The target is a DUF309 domain-containing protein from a Deltaproteobacteria bacterium.

Target sequence: MAAARFPTGFGAAVRRFNAGEFFEAHEGFEELLDEVEGDDRWNLLVALIQVAVGYHKLTSDHPGAARMLRLGAEKLAAFPPIAWGVAVERLRRRIAEDLAALETGGAVGPWPAGAPPRIELVKGGPAAGAG

Starting nanobody, numbered sequentially along the chain: QVQLVESGGGLVQPGGSLRLSCAASGFTIEFMWMNWYRQVPGQGLEWVTSIRLFGRTKYADSVKGRFTVSRDNPKSTVSLQMNSLKPEDTGVYYCMAKNIFNKGDRHWGQGTQVTVSS

Predicted starting complex, target first:
Amino acid sequence: MAAARFPTGFGAAVRRFNAGEFFEAHEGFEELLDEVEGDDRWNLLVALIQVAVGYHKLTSDHPGAARMLRLGAEKLAAFPPIAWGVAVERLRRRIAEDLAALETGGAVGPWPAGAPPRIELVKGGPAAGAG
Amino acid sequence: QVQLVESGGGLVQPGGSLRLSCAASGFTIEFMWMNWYRQVPGQGLEWVTSIRLFGRTKYADSVKGRFTVSRDNPKSTVSLQMNSLKPEDTGVYYCMAKNIFNKGDRHWGQGTQVTVSS
Repeated sequence: MAAARFPTGFGAAVRRFNAGEFFEAHEGFEELLDEVEGDDRWNLLVALIQVAVGYHKLTSDHPGAARMLRLGAEKLAAFPPIAWGVAVERLRRRIAEDLAALETGGAVGPWPAGAPPRIELVKGGPAAGAG
Repeated sequence: QVQLVESGGGLVQPGGSLRLSCAASGFTIEFMWMNWYRQVPGQGLEWVTSIRLFGRTKYADSVKGRFTVSRDNPKSTVSLQMNSLKPEDTGVYYCMAKNIFNKGDRHWGQGTQVTVSS
């Protein structure tokens, strides 16, 4: 449903993210950038790219994961709690939890504090196709 | 100061090869889409190839199988290996860096001449 507010392929990139395929998810979001030039969807996609890259770095033990996650979360803060069918606030809260765990020396993956991170798409209100 | 400098152009016979280099200074290329464009005589500016953040590549149909782009992020360089060169590949080749995190943030080099002629 939220995929209908973005170009074809957004839902697939979200599904890759939610499956823990963060590298592939970022590639999917990157492919969509040229199709949304000139509006706020660009900034949302960039934020999602940064989040996916951050979690990729985290799960592949690369440096810079926390910095990338913070940059993505900062961009998401400019959006309402639900933006373009994306549950932005829920994602931001999860990123904050993971960053806090990293600061206290806790392992974040495989997700010892809870379920893996998710990009949640809001299906029900507004209904698909509502103007 | 932010700068891109291309090198490696020259004169080569049809069927020959050249390797172009693009060196960035004043910024890192890690989160840049890196691109090659060319200005072919009698035609406008033409996209040739792109290499994305983690190395995924795209090529114009006219160069697929003959050109290979690569990046070395620690050295802040991008290379374009051009094989099986044809007269229609003649032109000025430009490197361009696009920062996808800052909309509109693009950096162009000054170009390097490639001439393919008998």

Every structure and binding effect described here is computed rather than measured.

What happens when the starting binder takes W33R/L53Y/K58L/I100N?

Result: The variant is strongly disfavored by the calculation and cannot be placed reliably on the target. In the starting design, binder Trp33 hydrogen-bonds to target Glu30 and rests against Leu33, binder Leu53 also leans on target Glu30, and binder Lys58 forms a salt bridge with target Glu31. Removing the large ring and the charge pair together may be too much, but no substitution can be singled out.

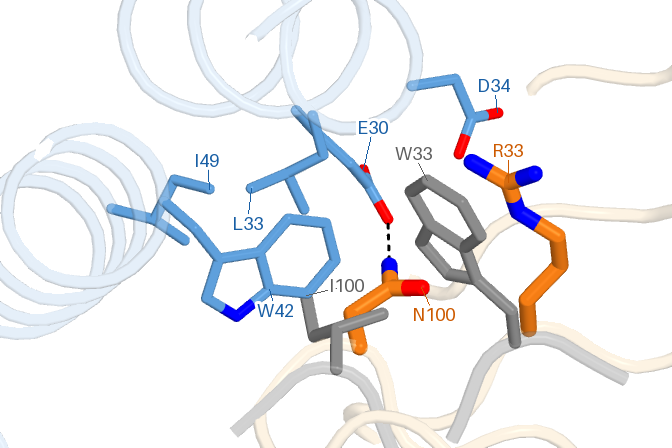
I100N and W33R near target Glu30, Leu33 and Trp42, with old side chains in gray, new ones in orange and target residues in blue. In every panel, a dashed line is a polar contact in that particular model; the text counts only contacts that most of the models share.

How does the starting binder respond to F31Y/N99D/K103G/R106K?

Result: It is predicted to bind more tightly, and this variant becomes the baseline. In CDR1, Phe31 lay against target Val53 and Met68; Tyr31 keeps the Met68 contact and adds a hydrogen bond to target Lys57, a plausible benefit of its hydroxyl. Binder positions 99, 103 and 106 make little contact before or after. Elsewhere, binder Arg56 now engages target Glu27, and binder Ile100 settles against target Trp42. The credit belongs to the group.

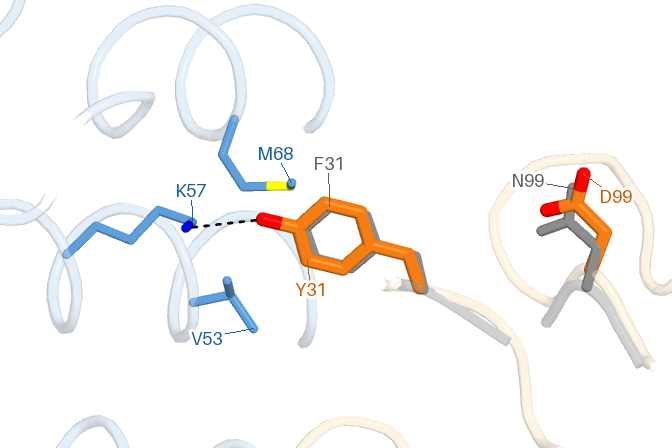
F31Y and N99D, with target Val53, Lys57 and Met68.

What does E30N/R52E/L53I/R56D do to the baseline?

Result: The predicted effect is strongly negative, and no dependable complex emerges. In the baseline's CDR2, Arg52 and Arg56 form salt bridges with target Asp34 and Glu31. Making both acidic probably turns attraction into repulsion, while binder Glu30 also gives up the charge that paired with target Lys57.

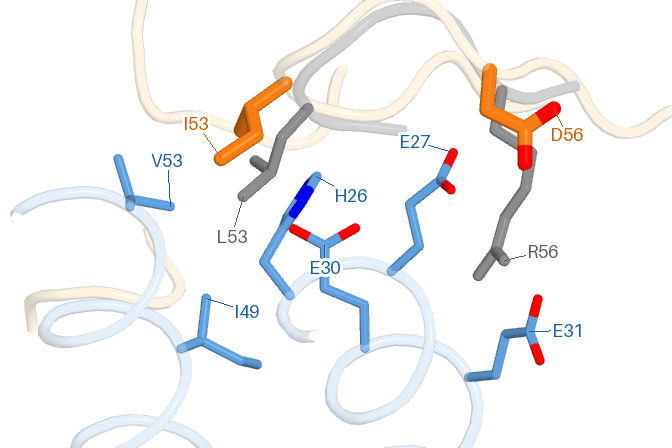
L53I and R56D, with target Glu27, Glu30 and Glu31.

How does R52K/R56E/F101I/G103R fare?

Result: The calculation heavily disfavors it, leaving its position on the target uncertain. Binder Arg56 again becomes acidic beside target Glu27 and Glu31. In CDR3, isoleucine replaces the Phe101 ring that covered target Val46, Ile49, Gln50 and Met68. Either change could be costly.

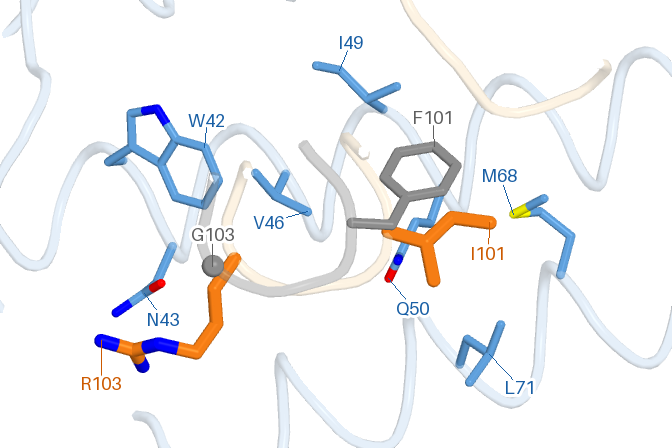
F101I and G103R, with target Trp42, Val46, Ile49 and Met68.

What follows from Y31D/L53H/K98R/G103M?

Result: This variant is predicted to bind more weakly. Binder Asp31 finds a salt bridge with target Arg67 but abandons Lys57 and Met68. Binder His53 hydrogen-bonds to target Glu30, and binder Arg98 preserves the pairing with target Glu37. Meanwhile, the binder's Trp33 and Arg56 lose hydrogen bonds, and its Arg52 shifts from target Asp34 to Glu30 and Glu31. The new charge pairs apparently do not make up for the lost contacts.

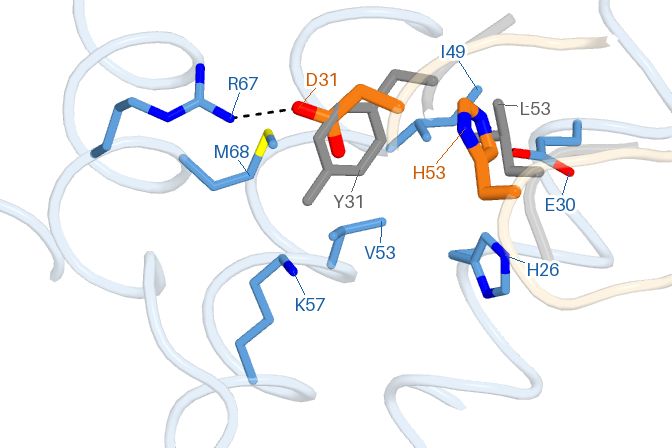
L53H and Y31D, with target Glu30, Lys57, Arg67 and Met68.

What about Y31W alone?

Result: The predicted effect is negative. Binder Trp31 still lies against target Met68, but the hydrogen bond to target Lys57 disappears. Tryptophan has no hydroxyl to accept a bond from lysine, which suggests that tyrosine offers more here than an aromatic surface.

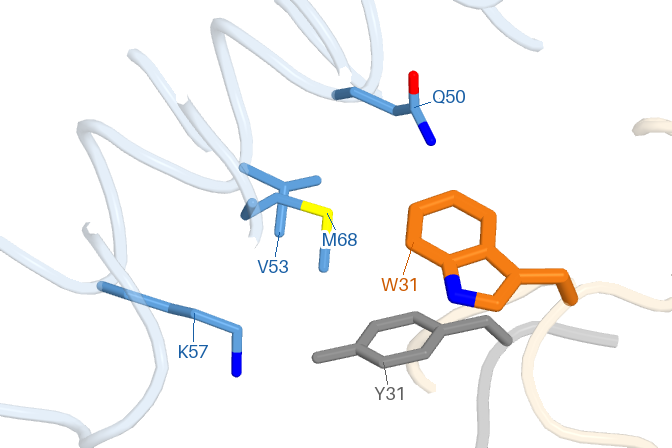
Y31W, with target Val53, Lys57 and Met68.

Where does Y31V/W33L/F54Y/F101K lead?

Result: Much weaker binding is predicted, with no trustworthy model of the complex. The binder loses its rings at 31, 33 and 101, the last for a charge facing a largely nonpolar surface. Binder Phe54, which sat against target Phe23, His26 and Val53, gains a hydroxyl. Lost packing is a likely cause, though the effects cannot be separated.

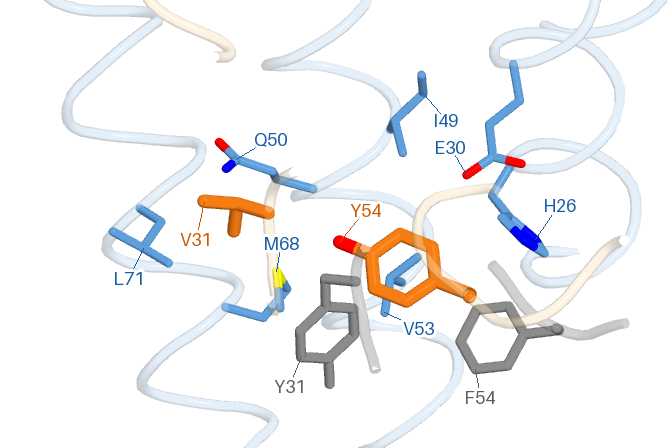
F54Y and Y31V, with target His26, Val53 and Met68.

What is the effect of R52K/R56I/K98M/I100V?

Result: The variant is disfavored by the calculation. Binder Lys52 keeps arginine's salt bridge to target Asp34. However, binder Ile56 loses the bonds to target Glu31 and the Glu27 backbone, and binder Met98 cannot pair with target Glu37. The smaller Val100 also draws back from target Leu33 and Trp42. Together, these changes probably loosen the hold on both acidic and nonpolar surfaces.

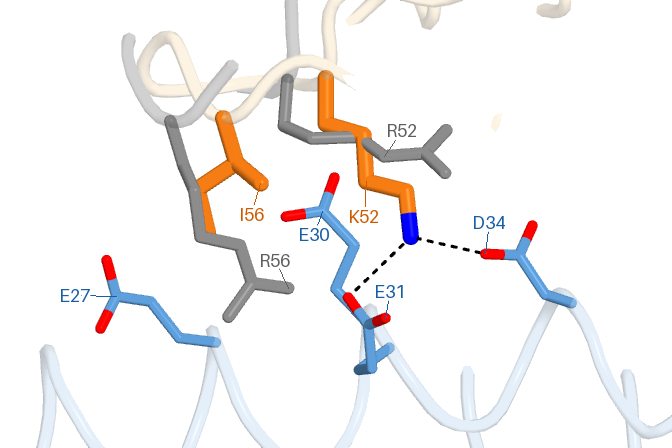
R56I and R52K, with target Glu27, Glu31 and Asp34.

How does the binder respond to F54N?

Result: The predicted effect is large and negative. Binder Asn54 leaves the patch formed by target Phe23, His26 and Val53 and only grazes target Glu27 and Glu30. Binder Arg56 also loses its hydrogen bond to the target backbone. The phenyl ring thus appears to anchor CDR2 in a way that a small polar side chain cannot.

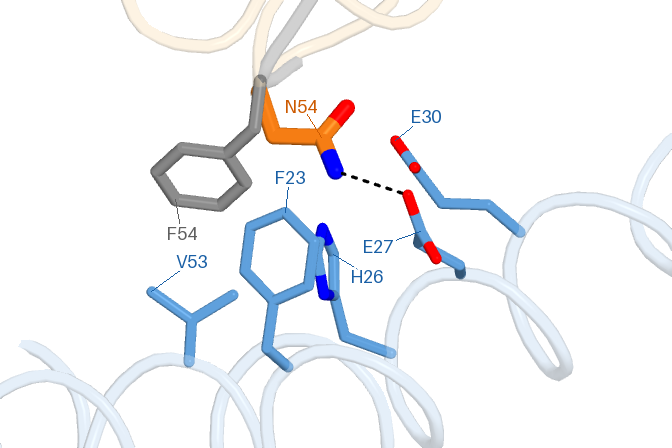
F54N, with target Phe23, His26 and Val53.

What does E30Y do?

Result: The binder is predicted to bind more weakly. Its Glu30 formed a salt bridge with target Lys57, whereas Tyr30 finds no lasting partner. The negative charge seems to be what this CDR1 position contributes.

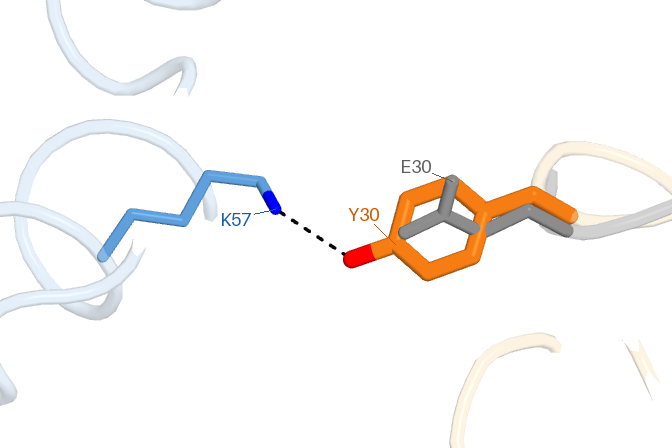
E30Y, with target Lys57.

And G103F?

Result: The calculation disfavors it. Binder Gly103 only brushed target Trp42, and Phe103 gains packing against target Asn43, but binder Arg56 loses its hydrogen bond to the target Glu27 backbone. The added bulk may nudge the binder out of position.

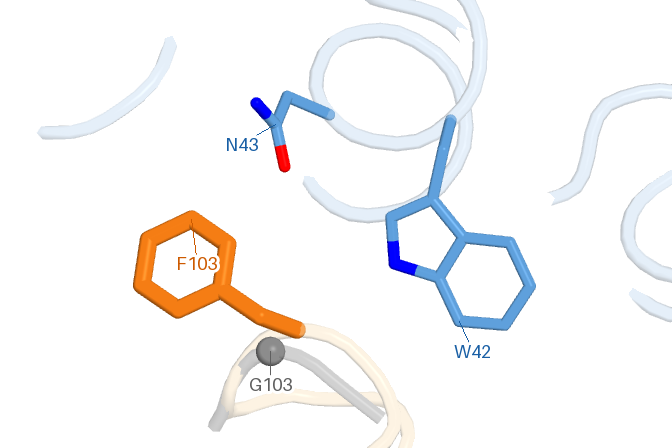
G103F, with target Trp42 and Asn43.

What comes of M32V?

Result: The variant is predicted to bind much more tightly and becomes the new baseline. Neither methionine nor valine at this CDR1 position stays in contact with the target. Binder Leu53 gains packing against target His26, while binder Arg56 stops packing against target Glu27 but keeps its hydrogen bond. These small shifts do not explain so large a gain; valine may help shape the loop between binder Tyr31 and Trp33.

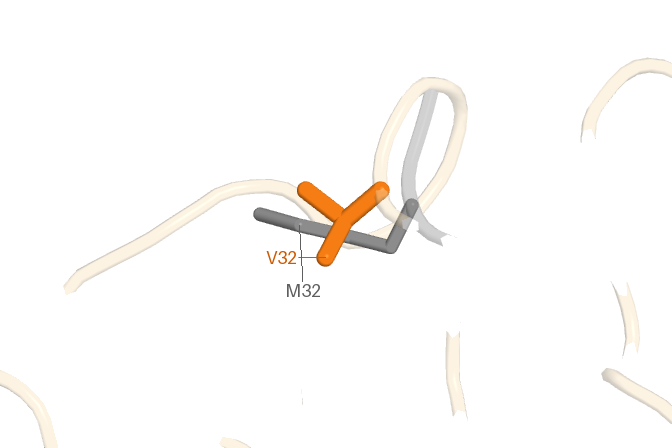
M32V, with no target residue near enough to be drawn.

How does this baseline take L53W/R56K/G103Q/G104S?

Result: The calculation strongly disfavors the variant and settles on no reliable arrangement. Binder Leu53 fitted against target His26 and Glu30, where tryptophan may be too bulky. Lysine keeps the charge of binder Arg56 but has less scope for hydrogen bonding, and replacing both glycines could restrict CDR3. Which matters most is unresolved.

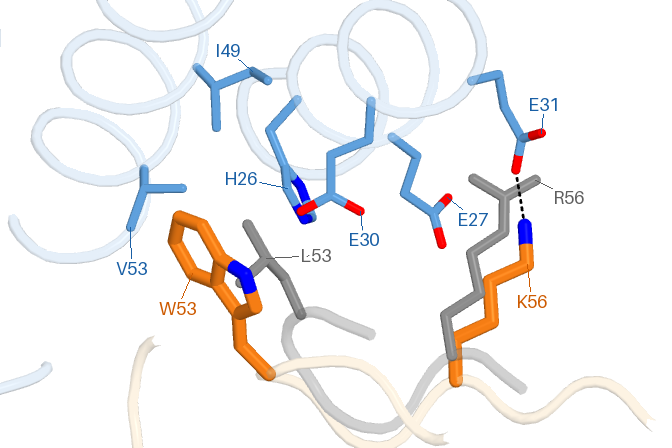
L53W and R56K, with target His26, Glu27, Glu30 and Glu31.

What happens with Y31W/R52H/F54E/F101L?

Result: The predicted effect is strongly negative. Binder Trp31 gives up target Lys57 and packs against Ile49, Gln50 and Met68, a surface from which binder Leu101 largely retreats. Binder His52 loses the salt bridge to target Asp34, and binder Glu54 retains only part of phenylalanine's patch. New bonds from the binder's Lys98 to target Asp34 and its Ile100 backbone to target Trp42 apparently fail to compensate.

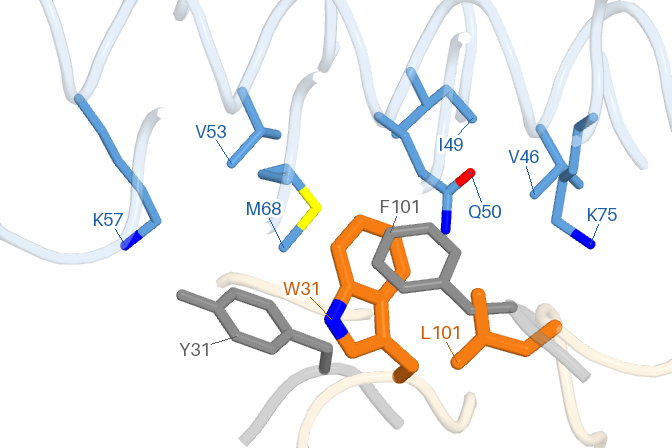
F101L and Y31W, with target Val46, Ile49, Gln50, Lys57 and Met68.

How does W33E/F54V/R56Y/F101W compare with the baseline?

Result: It is predicted to bind far more weakly, and its placement is uncertain. Binder Glu33 would put a negative charge beside target Glu30, Val54 shrinks the anchoring side chain, and Tyr56 cannot form a salt bridge with target Glu31. Whether binder position 101 could accept tryptophan on its own remains unknown.

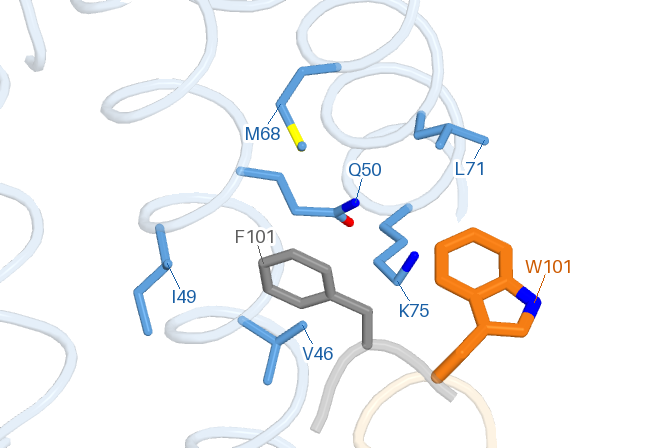
F101W, with the variant overlaid on the baseline's pose, near target Val46, Ile49, Gln50 and Met68.

Which design comes out best overall?

The variant carrying F31Y/M32V/N99D/K103G/R106K is strongly favored over the start by the calculation, and its interface is modelled with confidence.

Final sequence: QVQLVESGGGLVQPGGSLRLSCAASGFTIEYVWMNWYRQVPGQGLEWVTSIRLFGRTKYADSVKGRFTVSRDNPKSTVSLQMNSLKPEDTGVYYCMAKDIFNGGDKHWGQGTQVTVSS

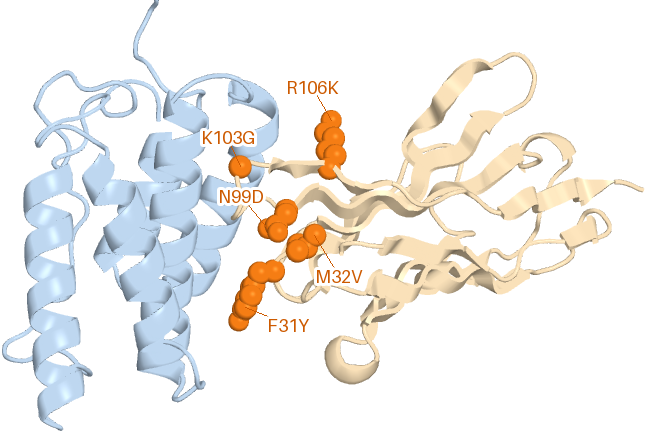
The final complex, with the target in pale blue, the binder in pale orange and side chains that differ from the start as orange spheres.

What does this target want from a binder?

The predictions favor aromatic packing on its helices, supported by complementary charges. Single substitutions make the clearest case for binder Phe54 against target Phe23, His26 and Val53, for binder Tyr31 and Glu30 at target Lys57, and for valine at 32, away from direct contact.

Grouped substitutions, which are less conclusive, support keeping binder Trp33 and Leu53 against target Glu30, and binder Ile100 and Phe101 on the surface formed by target Trp42, Val46, Ile49 and Met68. They also favor positive charges at binder positions 52, 56, 58 and 98, facing target Glu31, Asp34 and Glu37.

The calculations argue against acidic side chains opposite that acidic stretch, small or polar replacements for the interface rings, and extra bulk at binder positions 31 and 103.